The target is a transposase from Mycobacteriaceae.

Target sequence: MPFLGCDHGSVAVGGLPEIDVARVQRWCAGQVPEHVRDQVRVECDVAPRHLTICECRPPWREDFGPDWTRFPIARLHYTKATGLWTLYWRDSNEKYHRYAPLDPSPQVQDLLDYLDARADPIFWG

Starting minibinder, 65 residues: NAKKELERVAKLASEEDPRYKEIYEYVKKGDYRKAFKVLREKFGPYPPLSSPFWFVFRRVLRELQ

Co-folded model of the target and the binder:
């Protein structure tokens, strides 16, 4: 049951806008057809100030272990003071960098549309 | 380290599925961008449906940035 004037999203996701989080989660779920979900998934890791979009693949061989891999395609960082979402990418040393070619946006969908356009191989390859 | 692992994984994949043979040849030559381009062409248009070695491949590509 939803609560009037609801602030329940702030407990689970910290300062992230609840509607934006749901939008990104829905976008992730729609990235792969149902018939291939046993081979690849796109998932969203939620943290207090960012959402990390991960490409996930099942175990392949013993020396890769029993767990699905989770490769961070992109990170969406929310700056509460400005209300803007900023696109980040992770380098091979696991450090995140702001993606300078795309300006921050109050509309998280602008960042998702950019990722969908596959304009830069740094994200999807 | 990542390049060495990619070569190992690409070899194994090429033994299971002939579509990886061309990809493995480019990996052996060190032409990783071409290998990845071929991978995408053979397995697109979604996130490529390629084998689990994608994690290692993407690490190599990000090292080239």

The site spans mostly strands and loops of the target, mixing aromatic residues (Trp60, Phe64, Phe71, Trp89, Trp124) with charged ones (Glu55, Arg57, Arg61, Glu94). All structures here, and all verdicts on whether binding rises, falls or holds, are computed rather than measured.

Each design mutates the reference, the best binder so far. Residues below belong to the binder unless assigned to the target.

## Ser51Gly/Phe55Gln

Q: Loop residue Ser51 grazes target Arg57, and Phe55 in helix 4 rests on target Thr69 and Phe71. What does Ser51Gly/Phe55Gln do?

A: It gives a predicted gain and becomes the reference. Gly51 forms a backbone hydrogen bond with target Pro58, while Gln55 retains only target Thr69. Glycine's flexibility may let the loop approach, but neither mutation is tested alone.

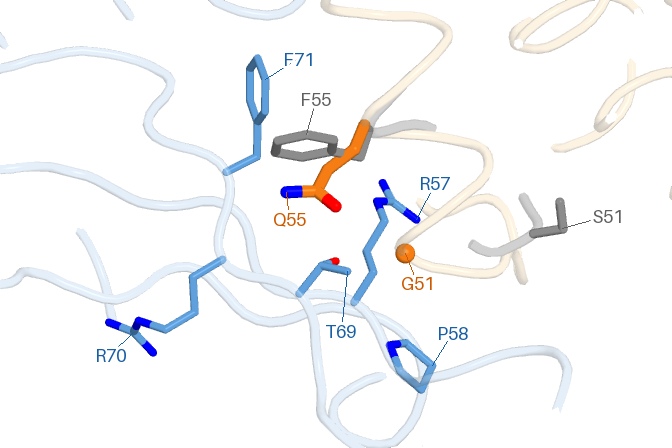
Ser51Gly/Phe55Gln near target Pro58, Thr69 and Phe71, with old side chains gray, new ones orange and target residues blue. Throughout, dashed lines are the polar contacts of just the one model drawn; the description keeps to bonds found in a majority of the models.

## Trp54Lys

Q: Trp54 in helix 4 lies against target Arg57. How does Trp54Lys fare?

A: The modelled interaction gets weaker. Lysine still touches that arginine, probably replacing favorable aromatic packing with repulsion between positive charges.

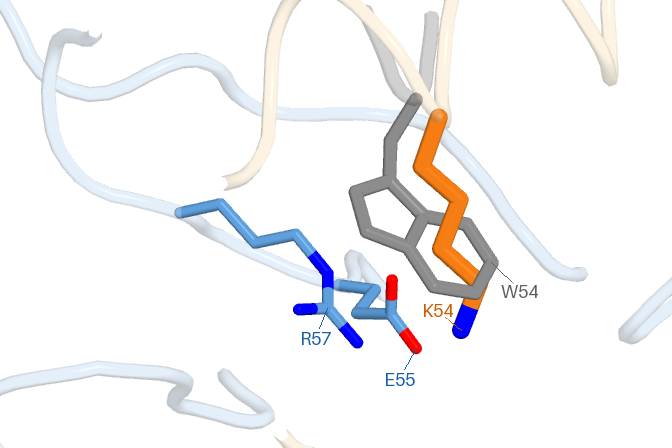
Trp54Lys with target Glu55 and Arg57.

## Pro52Gln

Q: Pro52 in helix 4 touches target Trp60, Phe64 and Thr69. What follows from Pro52Gln?

A: Predicted binding is about unchanged, so the reference stays. Gln52 meets target Pro59 and Phe64 and hydrogen-bonds to the target's Trp60 backbone, apparently an even trade.

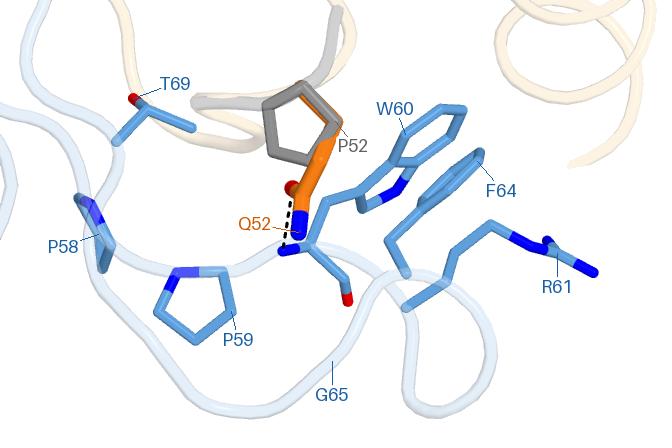
Pro52Gln with target Pro59, Trp60, Phe64 and Thr69.

## Pro52Tyr

Q: What if Pro52Tyr replaces that same proline?

A: This is computed to be favorable and is carried forward. Tyr52 and Arg8 contact target Phe64, and Phe53 gains target Trp60, suggesting better coverage of this aromatic patch.

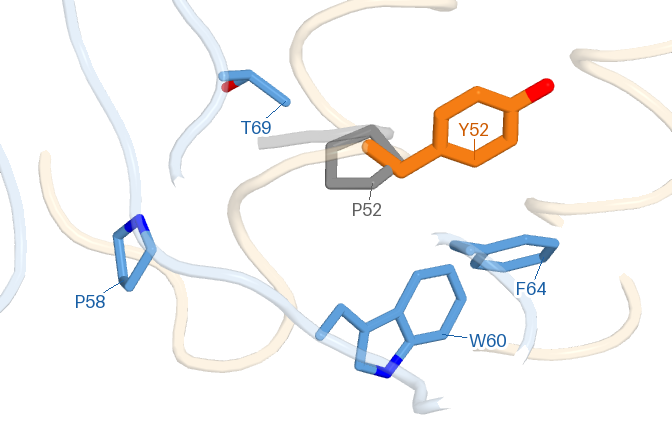
Pro52Tyr with target Trp60, Phe64 and Thr69.

## Arg8Lys

Q: Arg8 in helix 1 leans on target Phe64. What comes of Arg8Lys?

A: A large predicted loss. Lysine keeps both the charge and the contact. Trp54 loses a hydrogen bond to target Glu55, but the contacts offer no clear explanation.

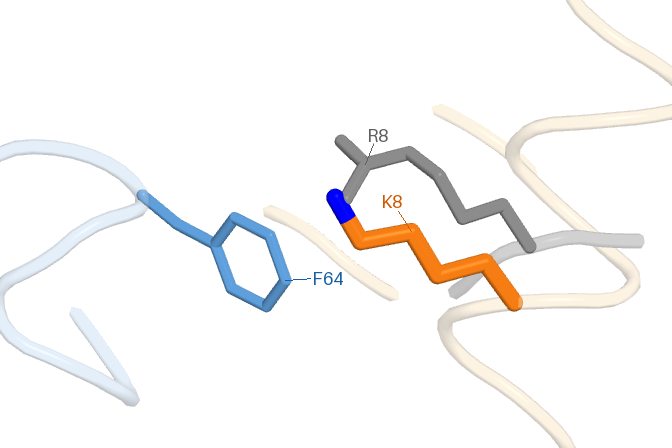
Arg8Lys beside target Phe64.

## Tyr52Phe

Q: Tyr52 sits against target Phe64. What happens when Tyr52Phe removes its hydroxyl?

A: The modelled interaction gets much weaker. The ring contact survives, so the hydroxyl seems to matter, although no bonding partner for it is evident.

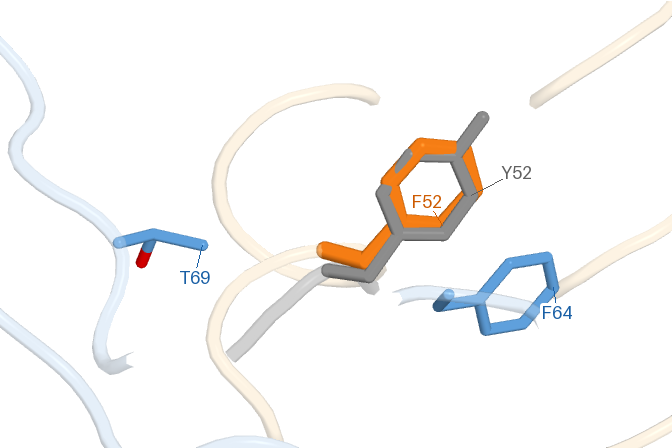
Tyr52Phe with target Phe64 and Thr69.

## Pro48Lys

Q: Loop residue Pro48 has no consistent target contact. What does Pro48Lys bring?

A: It is computed to be strongly unfavorable. Lys48 reaches target Gln39, but Arg58 loses contacts with target Phe123 and Gly125. Proline's rigidity may help position the binder.

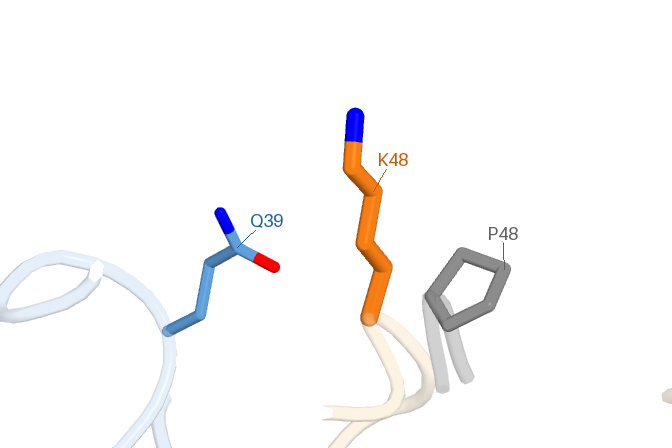
Pro48Lys beside target Gln39.

## Leu61Ile

Q: Leu61 in helix 4 just brushes target Gly125. How does Leu61Ile compare?

A: It brings a predicted loss. Ile61 makes no lasting contact, and Arg62 loses its bond to the target's Ile73 backbone. Branching near the backbone may suit this helix less well.

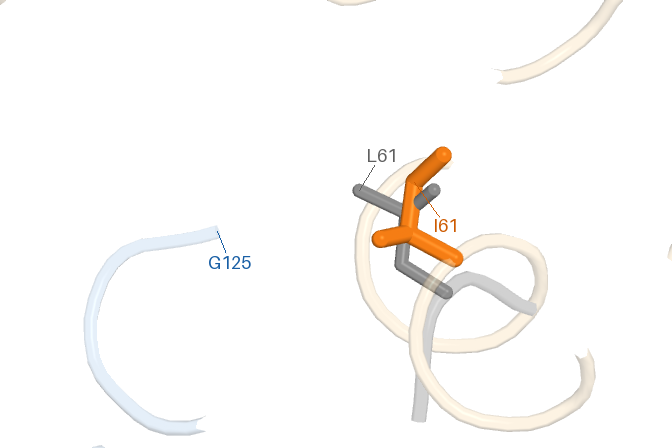
Leu61Ile beside target Gly125.

## Leu49Met

Q: Loop residue Leu49 rests on target Trp60. What is the effect of Leu49Met?

A: Modelled binding holds roughly level, and leucine stays. Met49 only skims target Arg57, while Ser50 picks up target Trp60, perhaps compensating.

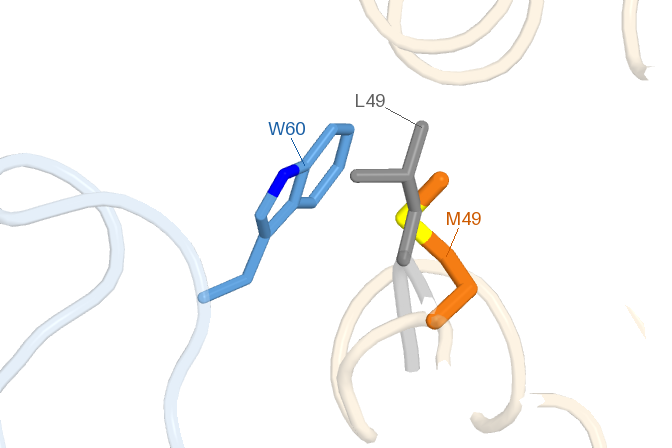
Leu49Met beside target Trp60.

## Arg59Lys/Arg62Lys

Q: In helix 4, Arg59 hydrogen-bonds to the target backbone at Ser92, and Arg62 does so at target Pro72, Ile73, Arg90, Ile122 and Phe123. What about Arg59Lys/Arg62Lys?

A: The predicted loss is large. Lys59 keeps its bond, but Lys62 retains only those to target Arg90 and Ile122. Lysine probably cannot bridge backbone oxygens as arginine's broad guanidinium group does, though the mutations are not separated.

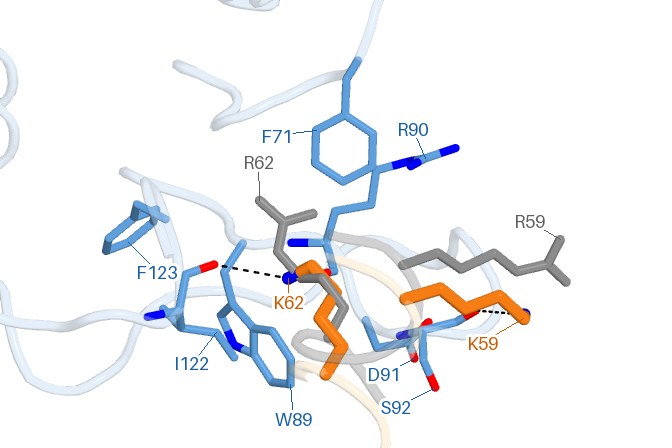
Arg59Lys/Arg62Lys with target Phe71, Arg90, Ser92, Ile122 and Phe123.

## Tyr46Leu

Q: Loop residue Tyr46 contacts target Val36 and Val40. Where does Tyr46Leu lead?

A: To a much weaker modelled interaction. Leu46 instead meets target Gln31, Glu55 and Trp124, and Leu49 leaves target Trp60, suggesting that the loop settles less favorably.

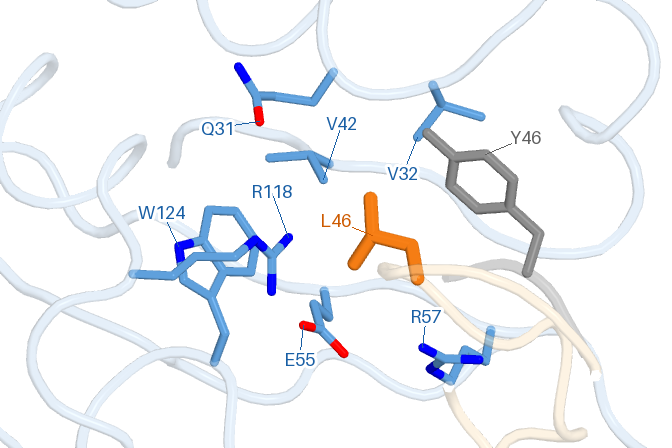
Tyr46Leu with target Gln31, Glu55 and Trp124.

## Tyr52Phe/Gln65Leu

Q: Tyr52 touches target Phe64, and the terminal Gln65 touches target Ile122. How does Tyr52Phe/Gln65Leu do?

A: The pair is computed to be very unfavorable, though both contacts persist. Tyr52Phe alone gives a large predicted loss, so little can be concluded about Gln65Leu.

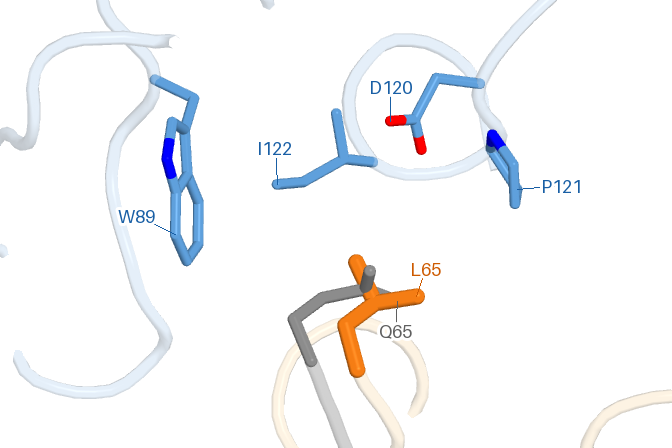
Gln65Leu with target Trp89 and Ile122.

## Pro47Gln/Gln55Trp

Q: Loop residue Pro47 lightly touches target Arg57, and Gln55 lies on target Thr69. What results from Pro47Gln/Gln55Trp?

A: A large loss is predicted. Yet the Gln47 backbone bonds to target Arg57, and Trp55 adds target Phe71. Lost loop rigidity or excess bulk could outweigh these contacts; either mutation may be responsible.

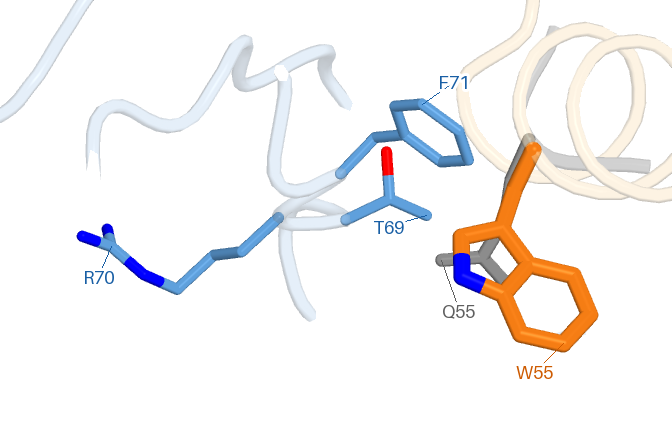
Gln55Trp with target Thr69, Arg70 and Phe71.

## Glu16Leu

Q: Glu16 in helix 1 hydrogen-bonds to target Trp60 and forms a salt bridge with target Arg61. What does Glu16Leu change?

A: It is computed to be highly unfavorable. The binder cannot be placed reliably, so its contacts are unknown. Leucine can make neither polar interaction, which plausibly removes an anchor.

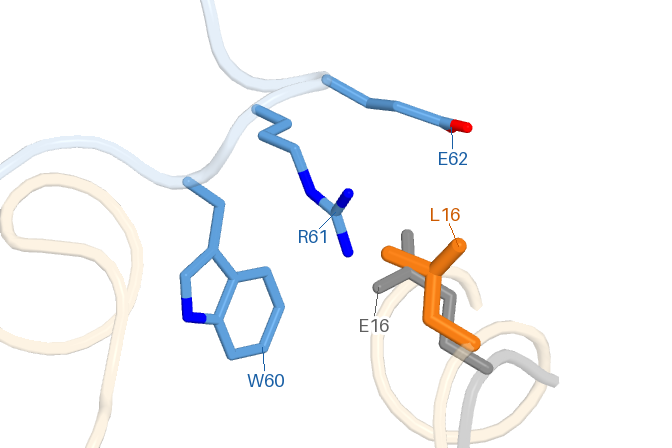
Glu16Leu with target Trp60, Arg61 and Glu62.

## Ala2His/Pro45Glu

Q: Neither Ala2 in helix 1 nor loop residue Pro45 regularly touches the target. How does Ala2His/Pro45Glu fare?

A: The modelled interaction gets stronger, making this design the reference. His2 bonds to the target's Ser92 backbone, the Glu45 backbone bonds to target Arg57, and Arg59 gains a salt bridge with target Glu94. These polar links may help, but credit cannot be divided between the mutations.

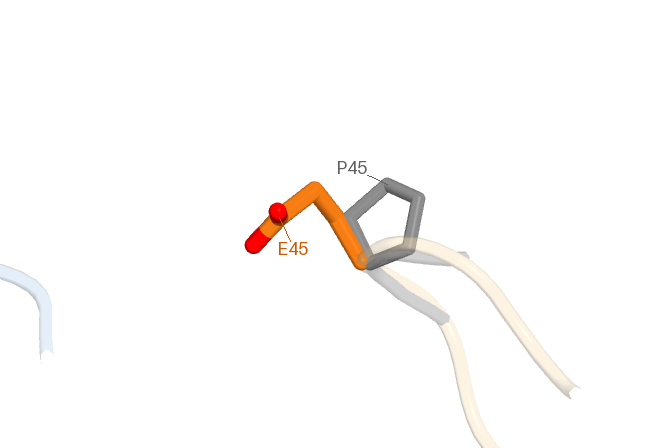
Pro45Glu, with no target residue near enough to draw.

## Tyr52Met

Q: Tyr52 still rests on target Phe64. What happens with Tyr52Met?

A: The result is a predicted loss, which the unchanged contacts do not explain. Given the phenylalanine design, tyrosine's ring and hydroxyl together may suit this position.

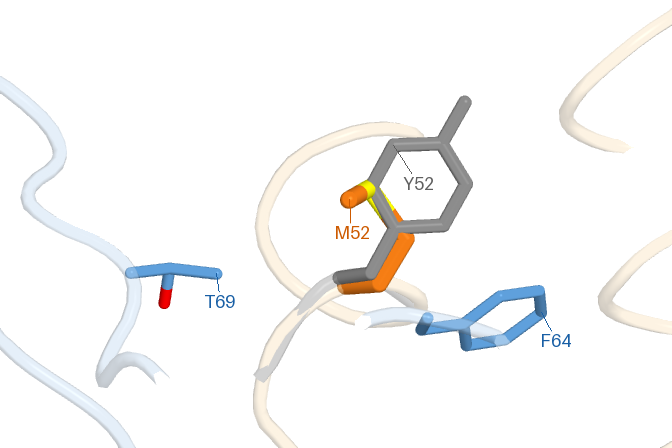
Tyr52Met with target Phe64 and Thr69.

## Ser50Tyr

Q: Loop residue Ser50 lies against target Arg57. What does Ser50Tyr do?

A: It weakens the modelled interaction. Tyr50 takes over target Trp60 from Leu49, and Glu45 loses its backbone bond to target Arg57. The larger ring may unsettle the loop.

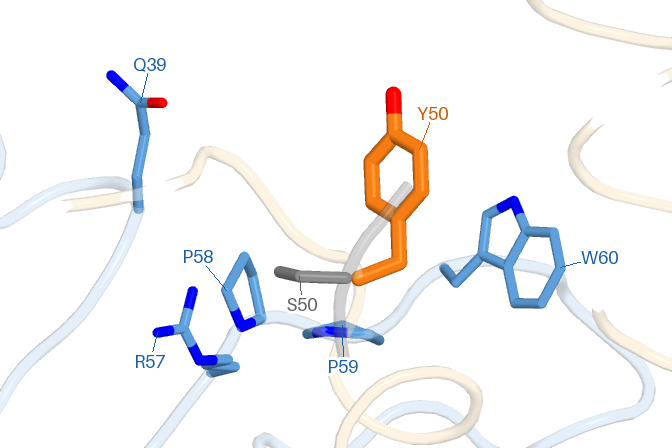
Ser50Tyr with target Arg57, Pro58 and Trp60.

## Tyr46Thr

Q: Tyr46 now contacts target Val36, Gln39 and Val40. How does Tyr46Thr compare?

A: It yields a predicted gain and is kept. Thr46 holds target Val36 and Gln39, and Gly51 regains its backbone bond with target Pro58. Unlike leucine, this small polar residue may let the loop seat well while staying on the same patch.

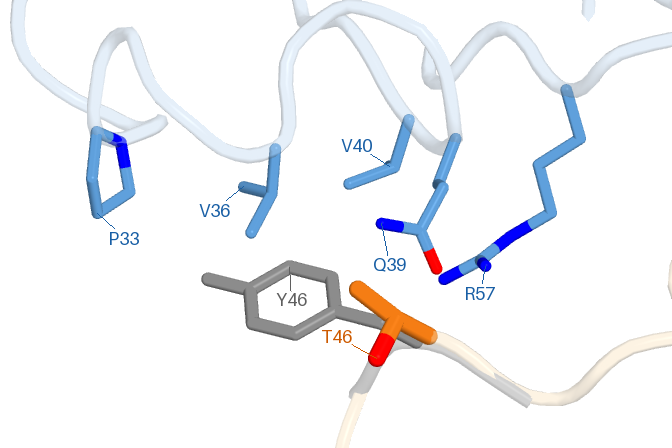
Tyr46Thr with target Val36, Gln39 and Val40.

## Ala13Val

Q: Ala13 in helix 1 touches target Trp60. What comes of Ala13Val?

A: The mutation is computed to be unfavorable. Val13 keeps the contact, but Val9 loses target Trp60 and Phe64, suggesting that added bulk shifts the helix's packing.

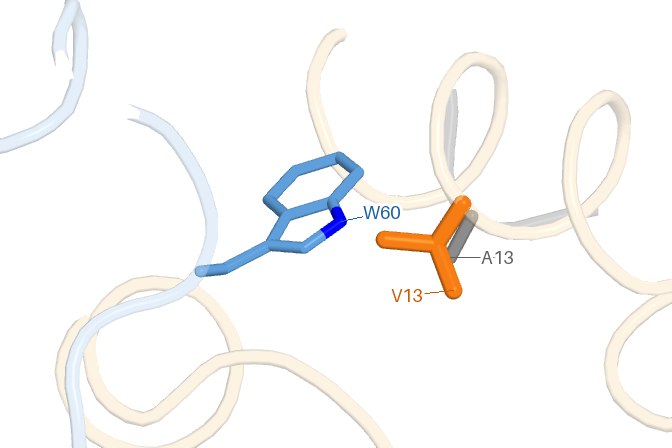
Ala13Val beside target Trp60.

## The best design and what the target wants

The best design carries Ala2His/Pro45Glu/Tyr46Thr/Ser51Gly/Pro52Tyr/Phe55Gln. It shows a large predicted gain over the start, with a confidently modelled interface.

Its sequence: NHKKELERVAKLASEEDPRYKEIYEYVKKGDYRKAFKVLREKFGETPPLSGYFWQVFRRVLRELQ

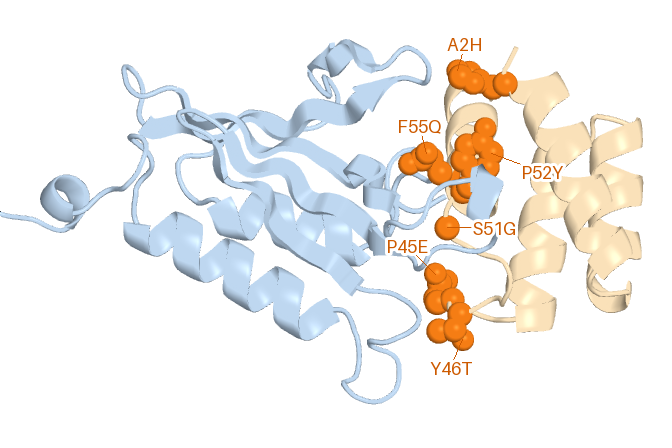
The final complex, with the target pale blue, the binder pale orange and mutated side chains as orange spheres.

Around target Trp60, Arg61 and Phe64, the predictions favor glutamate at binder position 16 for polar bonds, a small alanine at 13, tyrosine at 52 and, for unclear reasons, arginine at 8. Val9, Leu49 and Phe53 supply hydrophobic packing there.

Along helix 4, they favor aromatic Trp54 against target Arg57 and keeping the Arg59/Arg62 pair. Arg62 and the unvaried Arg58 bond extensively to the target backbone. In the preceding loop, they favor threonine at 46, proline at 48 and a small residue at 50. Gly51 with Gln55, and His2 with Glu45, are supported only as pairs.

The predictions argue against lysine at 54, lysine as a stand-in for the tested arginines, leucine at 16 or 46, isoleucine at 61, and extra bulk at 13 or 50.